# Fitting a minibinder to an Alkalimonas adhesin

A valine flanked by glycines is the signature residue of this site on an adhesin from Alkalimonas, recurring from one stretch of the chain to the next. The binder is a three-helix protein of 69 residues.

Target sequence: MKRLLFITLLLTFSVTHTALADEKQLELDIDASALTLLALEVGVGQIQIDTANTDRIQLKVTVRGEKRWWFFSHKVGDVELKQQWRDDRLHLSIPKDNTKQHWQLTLPAELAVKVELGVGQFYANRIHSSYDVDVGVGQISSSLNAEQFQRIELSAGVGNVNLHNAPSSFKSERHLVGGSLEWSGPGSTVFKANVGVGDISLTHKD

Starting binder: MSAKELLLFYVREQAERYSPENAREVFRKARQYLRRRIERDPENAEEYEEMLRALDELEGEIEEERRRR

The two are predicted to dock like this:
Amino acid sequence: MKRLLFITLLLTFSVTHTALADEKQLELDIDASALTLLALEVGVGQIQIDTANTDRIQLKVTVRGEKRWWFFSHKVGDVELKQQWRDDRLHLSIPKDNTKQHWQLTLPAELAVKVELGVGQFYANRIHSSYDVDVGVGQISSSLNAEQFQRIELSAGVGNVNLHNAPSSFKSERHLVGGSLEWSGPGSTVFKANVGVGDISLTHKD
Amino acid sequence: MSAKELLLFYVREQAERYSPENAREVFRKARQYLRRRIERDPENAEEYEEMLRALDELEGEIEEERRRR
């Protein structure tokens, strides 16, 4: 049910963008067996991550130009996926102004991930490795088995942080207009999520 | 929903939950995060600047609505 809700939300979002915007799809399928960290940088858009028993990173990005009232839509035919390899780390971005980007990834379950998203939504289910997610404005929604984690840290500058179905041993604080939540467990990985303005929803699943 | 619409949705929803003083804190933090995005993602600076202007307009709207009540 929750996985179908993610798919439904994605389809709804696509319908709202049927206006006269140009779009381009980019794909990447690479061997990640030597990688320890994948870093993603997205200005505006949506990131959806699924994990699998694989040694490959599979990525599909739909890039749309933002429509302007007195211009034709921005052209996105020249956008390019930028790959920066530094030792055992890979950084991915699409450096193009005035674009909205929908990133869909399938990643190795053990690969650590760092995400910077300016405005939009971040989705990741069945997380098994360390994640560090920073969204400026928007939503972070994820699921994991908390017992596989040493530490879970959620923080919202303005908005709500929620940990659903969690074991009872967590700390939460309400700040003036925001909040934070900490949980410590028996595992070995760390989940860290921060949103400047918006909501964080994390669900514990056995 | 566009990125600007998403920003305004979240900020309005939060600001309306609070007193005028705490609502100003909502706008201050939202601007702080957008300015940080400009530093970290200068290639999209124009978009973030547009969002900052939209926040100014929204704050004015909410303050005016509160005066009418």

All structures and binding outcomes described here come from computation, not measurement. Each design is made from the best one so far, the incumbent, and compared with it. Substitutions are always in the binder.

## Tyr33 to Lys

Tyr33, on helix 2, rests against target Gly196. What happens when lysine replaces it?

Predicted binding is much stronger, and this design becomes the incumbent. Lys33 keeps Gly196, reaches target Gly136 and forms a salt bridge with Asp134, while binder Lys29 and Arg37 find new partners. A slender, positive side chain probably suits this acid-bordered surface better than a ring.

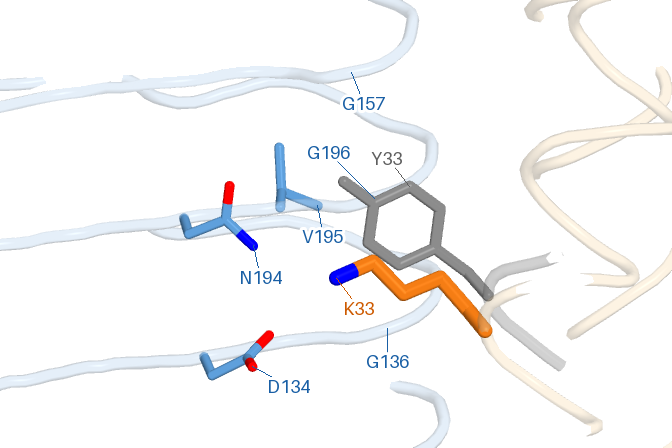
Tyr33 to Lys near Asp134, Gly136 and Gly196, with the old side chain gray, the new one orange and target residues blue. Each close-up shows one of several predicted models, with close polar atoms joined by dashes; the text goes by what most predictions agree on, which may be fewer bonds.

## Ala3 to Ser and Tyr10 to Leu

On helix 1, Ala3 touches target Val44 and makes a backbone hydrogen bond to Glu66. Tyr10 covers target Val137 and Gly138 and hydrogen-bonds to Gln121. How do serine and leucine fare?

The pair is expected to enhance affinity, and both are kept. Ser3 adds a side-chain hydrogen bond to Glu66, while Leu10 gives up Gln121 but still covers Val137 and Gly138. This comparison alone cannot divide the credit.

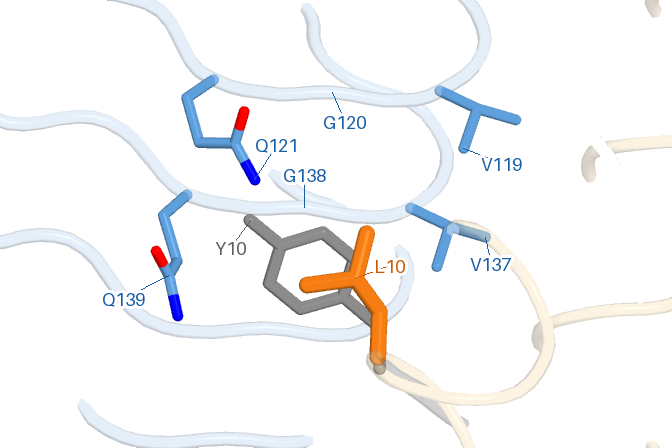
Tyr10 to Leu beside target Gln121, Val137 and Gly138.

## Arg37 to Met

Arg37, on helix 2, lies along target Gly118 and forms a salt bridge with Glu41. What does uncharged methionine do here?

Predicted binding is about the same, so the incumbent stays. Met37 touches target Gly118 and Val119, and the added nonpolar contact may offset the lost salt bridge.

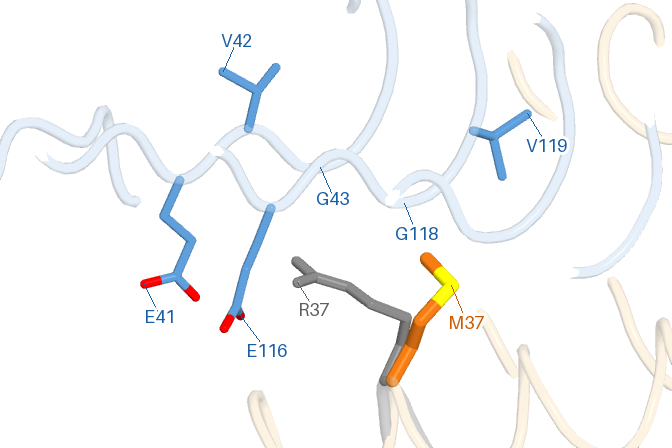
Arg37 to Met near target Glu41, Gly118 and Val119.

## Leu7 to Met

Leu7, on helix 1, spans target Val119 and Val137. How does methionine compare?

It is expected to reduce affinity sharply, and leucine stays. Met7 reaches only Val119, which suggests that leucine's branched tip fits between the valines better than an unbranched chain.

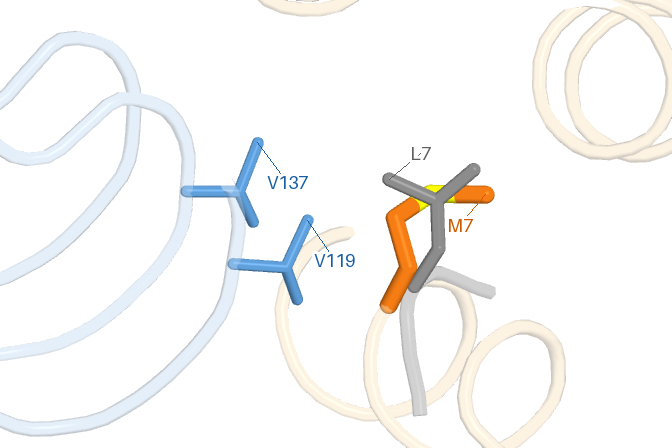
Leu7 to Met beside target Val119 and Val137.

## Leu34 to Arg and Glu46 to Tyr

Leu34, on helix 2, grazes target Val119, and Glu46, on helix 3, forms a salt bridge with target Arg68. What follows from arginine and tyrosine in their places?

The design underperforms badly in silico and is dropped. It cannot be placed reliably on the target, so its contacts are unknown. Arg34 may disturb a nonpolar environment, or the loss of the acid facing Arg68 may matter.

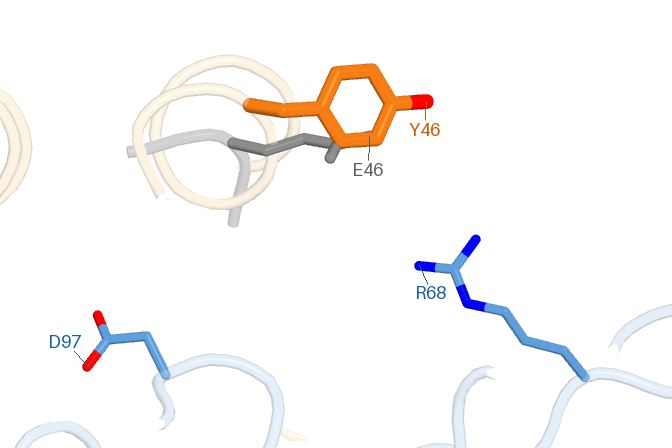
Glu46 to Tyr with target Arg68 and Asp97.

## Gln14 to Tyr and Asn44 to Asp

Gln14, on helix 1, meets target Val197 and Gly198 and hydrogen-bonds to Asp199. Asn44, in a loop, touches target Asp97. What do tyrosine and aspartate change?

Predicted binding is much weaker, and neither is kept. Tyr14 retains the hydrogen bond but leaves Val197 for target Val158 and Gly159, and binder Arg17 loses its salt bridge to Asp199. Asp44 puts a negative charge beside Asp97. Bulk, repulsion or both could be responsible.

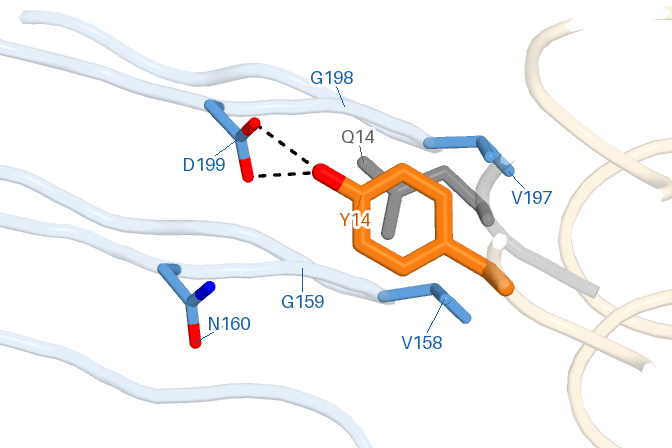
Gln14 to Tyr among target Val158, Val197 and Asp199.

## Val26 to Ala

Val26, on helix 2, sits against target Val158. What comes of trimming it to alanine?

The substitution is predicted to diminish binding, so the incumbent stands. Ala26 only brushes target Val158 and Val197, probably leaving the nonpolar surfaces less closely fitted.

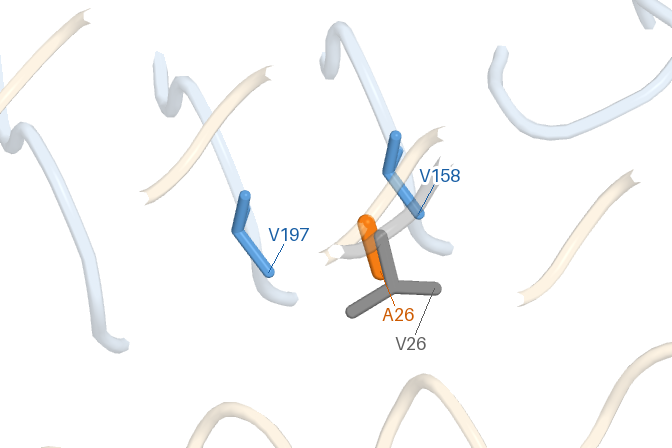
Val26 to Ala facing target Val158 and Val197.

## Leu10 to Met

Leu10 covers target Val137 and Gly138. How does the longer methionine fare?

It underperforms in silico and is set aside. Met10 keeps those neighbors and adds target Gly120 and Gln121, so the contacts do not explain the loss. One possibility is the cost of holding a more flexible chain still.

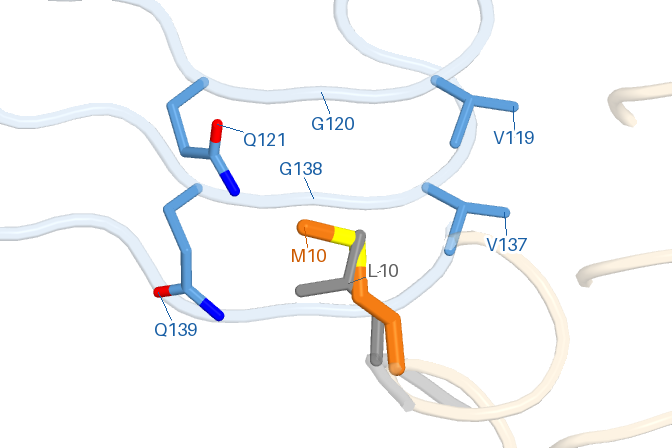
Leu10 to Met near target Gly120, Gln121, Val137 and Gly138.

## Leu10 to Phe and Lys33 to Asn

Leu10 lies over target Val137 and Gly138, and Lys33 now runs along target Gly136 and Gly196 without its earlier salt bridge. What if they become phenylalanine and asparagine?

Together they are expected to reduce affinity, and neither is adopted. Phe10 spreads onto target Gly120, Gln121 and Gln139, but Asn33 falls short of Gly196, and binder Lys29 and Arg37 lose contacts. The shorter chain may loosen helix 2, though the ring could also be at fault.

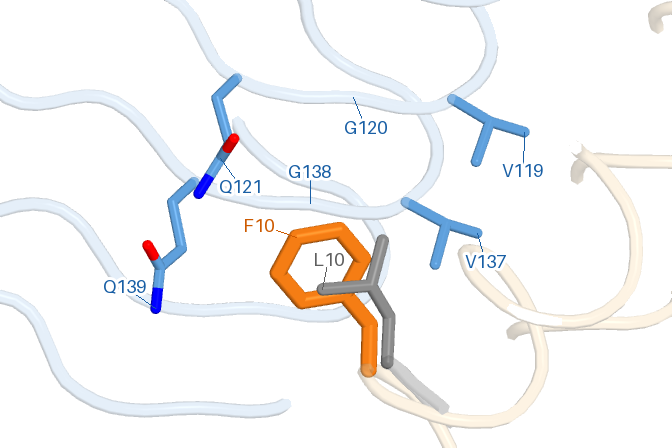
Leu10 to Phe near target Gln121, Val137 and Gln139.

## Asn22 to Gly and Val26 to Ala

Asn22, on helix 2, has no lasting contact with the target, while Val26 meets target Val158. What happens when both shrink, to glycine and alanine?

This design outperforms the incumbent in silico and replaces it. Gly22 skims target Val177, and Ala26 again only brushes Val158 and Val197. Since Ala26 alone is unfavorable, Gly22 makes the difference, at least in its company. The contacts do not show why, but removing the side chain may make room for the target's Val177 loop.

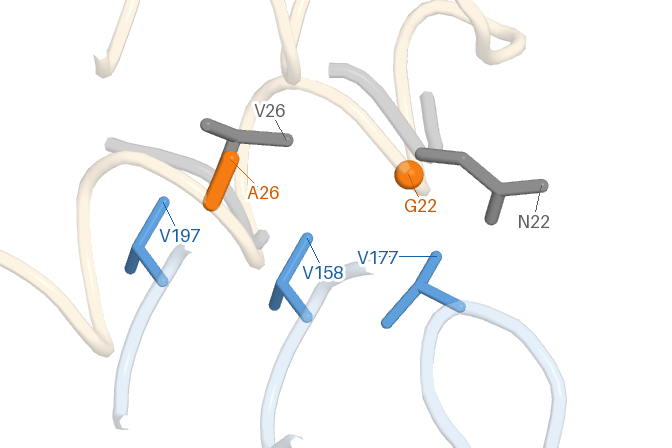
Asn22 to Gly and Val26 to Ala with target Val158, Val177 and Val197.

## Leu7 to Met, alongside Gly22 and Ala26

Leu7 still spans target Val119 and Val137. How does methionine fare with helix 2 altered?

Predicted binding is weaker, so Leu7 remains. Met7 again loses Val137. Binder Val11 now touches that valine, but apparently does not make up for it.

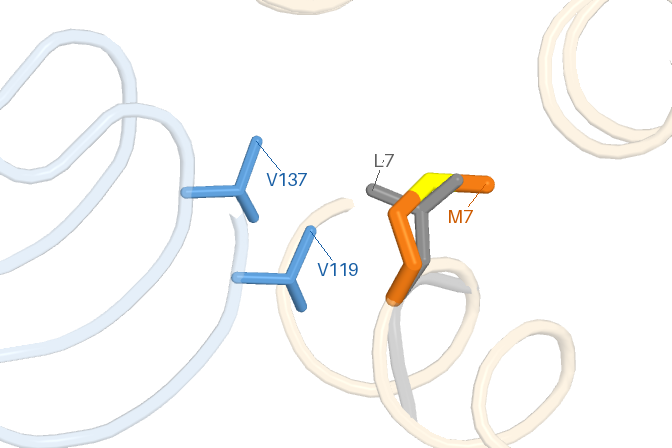
Leu7 to Met with target Val119 and Val137.

## Ser3 to Ala

Ser3 touches target Val44 and hydrogen-bonds to Glu66 through both backbone and side chain. What does restoring alanine do?

Expected affinity is essentially unchanged, and the incumbent keeps serine. Ala3 holds Val44 but loses the bonds to Glu66. They therefore seem dispensable, which points to Leu10 as the likelier source of the earlier joint gain.

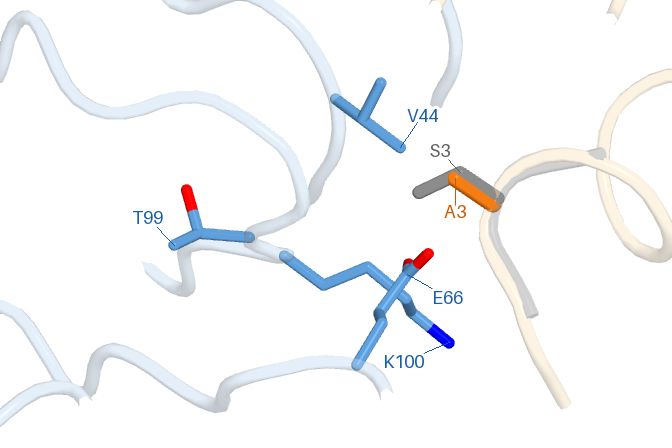
Ser3 to Ala beside target Val44 and Glu66.

## Glu25 to Val and Arg37 to Phe

On helix 2, Glu25 leans on target Val177, while Arg37 engages target Glu41 and Gly118. How do valine and phenylalanine compare?

They are predicted to diminish binding greatly and are discarded. Val25 keeps Val177, Phe37 trades Glu41 for target Leu117, and binder Lys29 leaves target Gly196 and Val197. Methionine loses the same salt bridge harmlessly, so ring bulk or the change at position 25 is the likelier cause.

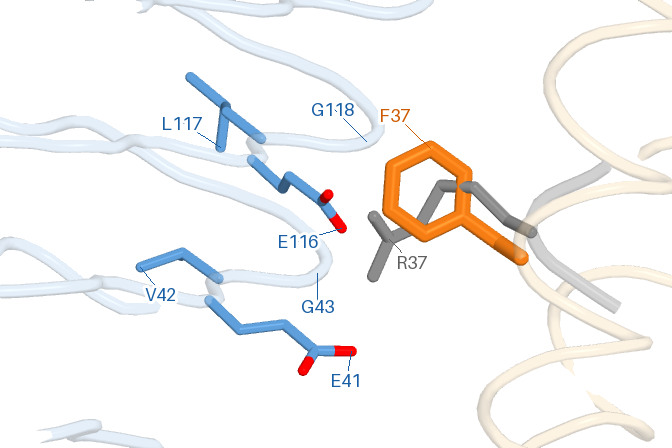
Arg37 to Phe near target Glu41, Leu117 and Gly118.

## Gln14 to Asn and Arg37 to Phe

Gln14 reaches target Val197, Gly198 and Asp199, and Arg37 meets target Glu41 and Gly118. What if a shorter amide accompanies the phenylalanine?

Predicted binding is far weaker, leaving the incumbent in place. Asn14 touches only target Val158, while Phe37 extends to target Asp134, Val135 and Gly136. The binder shifts, and its Met1 and Ser3 lose contacts. Either lost reach or added bulk could drive the movement.

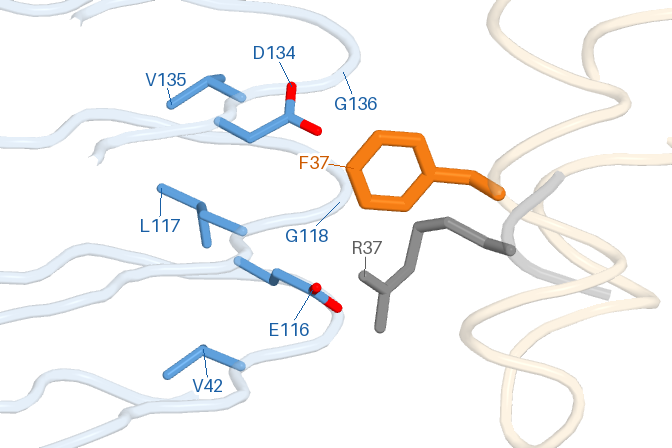
Arg37 to Phe among target Leu117, Gly118, Asp134 and Gly136.

## Gly22 to Asp

Gly22 makes only glancing contact with target Val177. What does aspartate do here?

It is expected to reduce affinity severely, and glycine stays. No dependable bound arrangement emerges. A charged group may be hard to accommodate beside target Leu176 and Val177, consistent with glycine also being favored over the similarly sized asparagine.

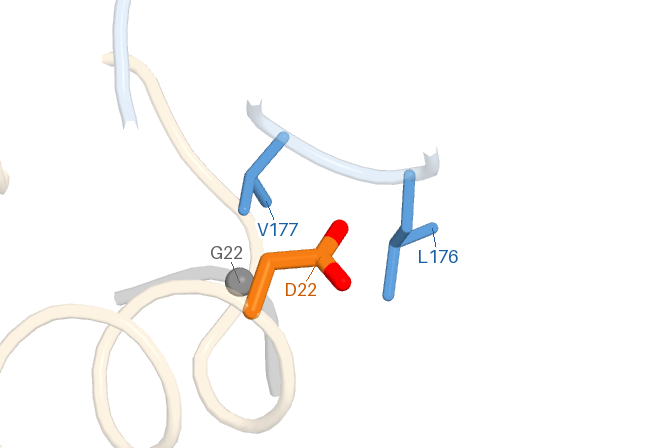
Gly22 to Asp, laid onto the earlier design's pose, beside target Leu176 and Val177.

## Arg37 to Ile and Tyr48 to Leu

Arg37 contacts target Glu41 and Gly118, and Tyr48, on helix 3, just reaches target Gly43. How do isoleucine and leucine fare?

In silico, the pair underperforms by a wide margin and is not kept. Ile37 retains only Gly118, and Leu48 grazes target Val119. The binder moves, taking its Leu6 and Leu7 off Val119. Branching near the backbone at position 37 may fit poorly, or Tyr48 may help support the helical bundle.

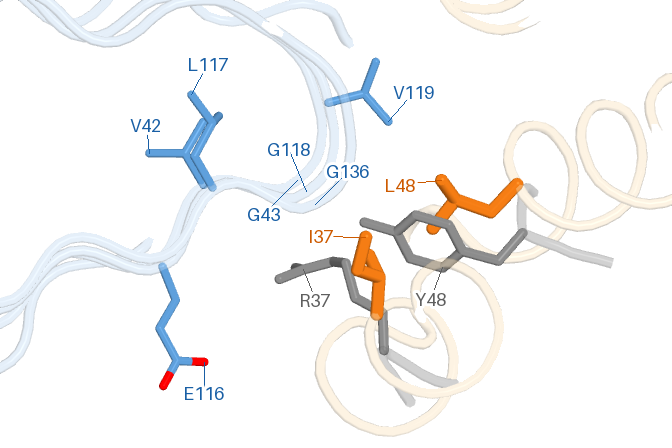
Arg37 to Ile and Tyr48 to Leu near target Gly43, Gly118 and Val119.

## Ser3 to Thr and Leu6 to Glu

Ser3 meets target Val44 and Glu66, and Leu6, one helical turn along, rests on target Val119. What do threonine and glutamate bring?

Predicted binding is much weaker, so both are dropped. Thr3 keeps Val44 and the side-chain bond to Glu66 but loses the backbone bond. Glu6 leaves Val119 for a salt bridge with target Lys100 and a hydrogen bond to Gln121. These polar links may not repay the lost nonpolar cover, although Thr3 could contribute too.

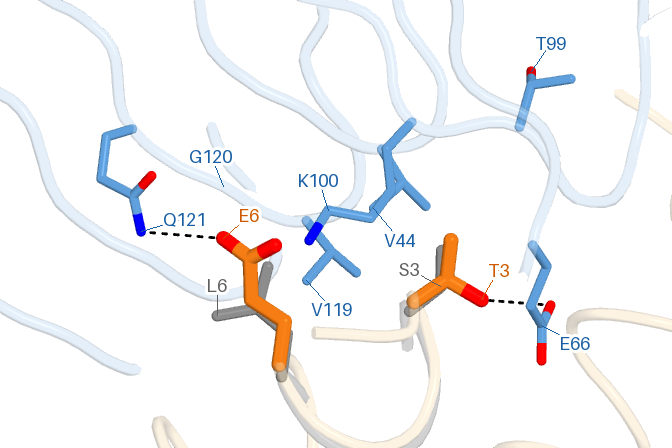
Ser3 to Thr and Leu6 to Glu with target Glu66, Lys100, Val119 and Gln121.

## Glu47 to Lys

Glu47, on helix 3, hydrogen-bonds to the backbone of target Asn98. What does reversing its charge do?

The substitution is predicted to boost binding and is kept. Lys47 loses the hydrogen bond and only lightly touches target Val44, Asp97, Asn98 and Thr99. The gain is plausibly electrostatic, since earlier models put Glu47 near the target's acidic Glu66 or Asp97.

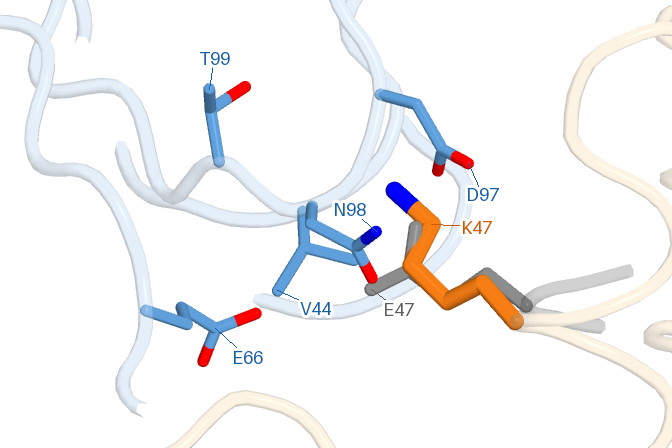
Glu47 to Lys near target Glu66, Asp97 and Asn98.

## What this target wants from a binder

The best design overall carries Ala3 to Ser, Tyr10 to Leu, Asn22 to Gly, Val26 to Ala, Tyr33 to Lys and Glu47 to Lys. Its predicted binding is far stronger than the starting design's, and its interface is modelled with confidence.

Final binder: MSSKELLLFLVREQAERYSPEGAREAFRKARQKLRRRIERDPENAEKYEEMLRALDELEGEIEEERRRR

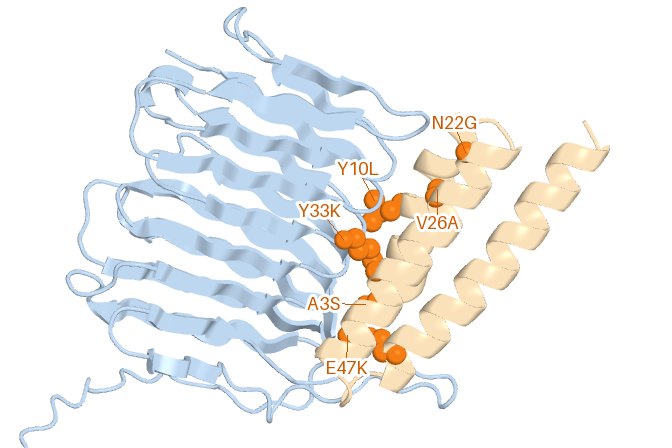
The whole final complex, with the target pale blue, the binder pale orange and side chains that differ from the start as orange spheres.

The predictions favor leucines at binder positions 6, 7 and 10, covering target Val119, Val137 and Gly138. Further along, binder Gln14 and Arg17 offer long polar side chains to target Asp199, and binder Tyr18 covers target Val158 and Val177. Position 3 accepts serine or alanine.

On helix 2, they favor glycine at 22, paired with alanine at 26, and long, flexible side chains over the target's glycines: lysine at 29 and 33, and arginine or methionine at 37. On helix 3, lysine is preferred to glutamate at 47, near target Asp97.

They argue against methionine at 7 or 10, aspartate at 22, tyrosine at 33, and alanine at 26 while Asn22 remains. Less certainly, because the substitutions come in pairs, they also disfavor acids at 6 or 44, phenylalanine or isoleucine at 37, and tyrosine or asparagine at 14. Throughout, predicted affinity seems to depend more on fitting shape and compatible charge than on touching more of the target.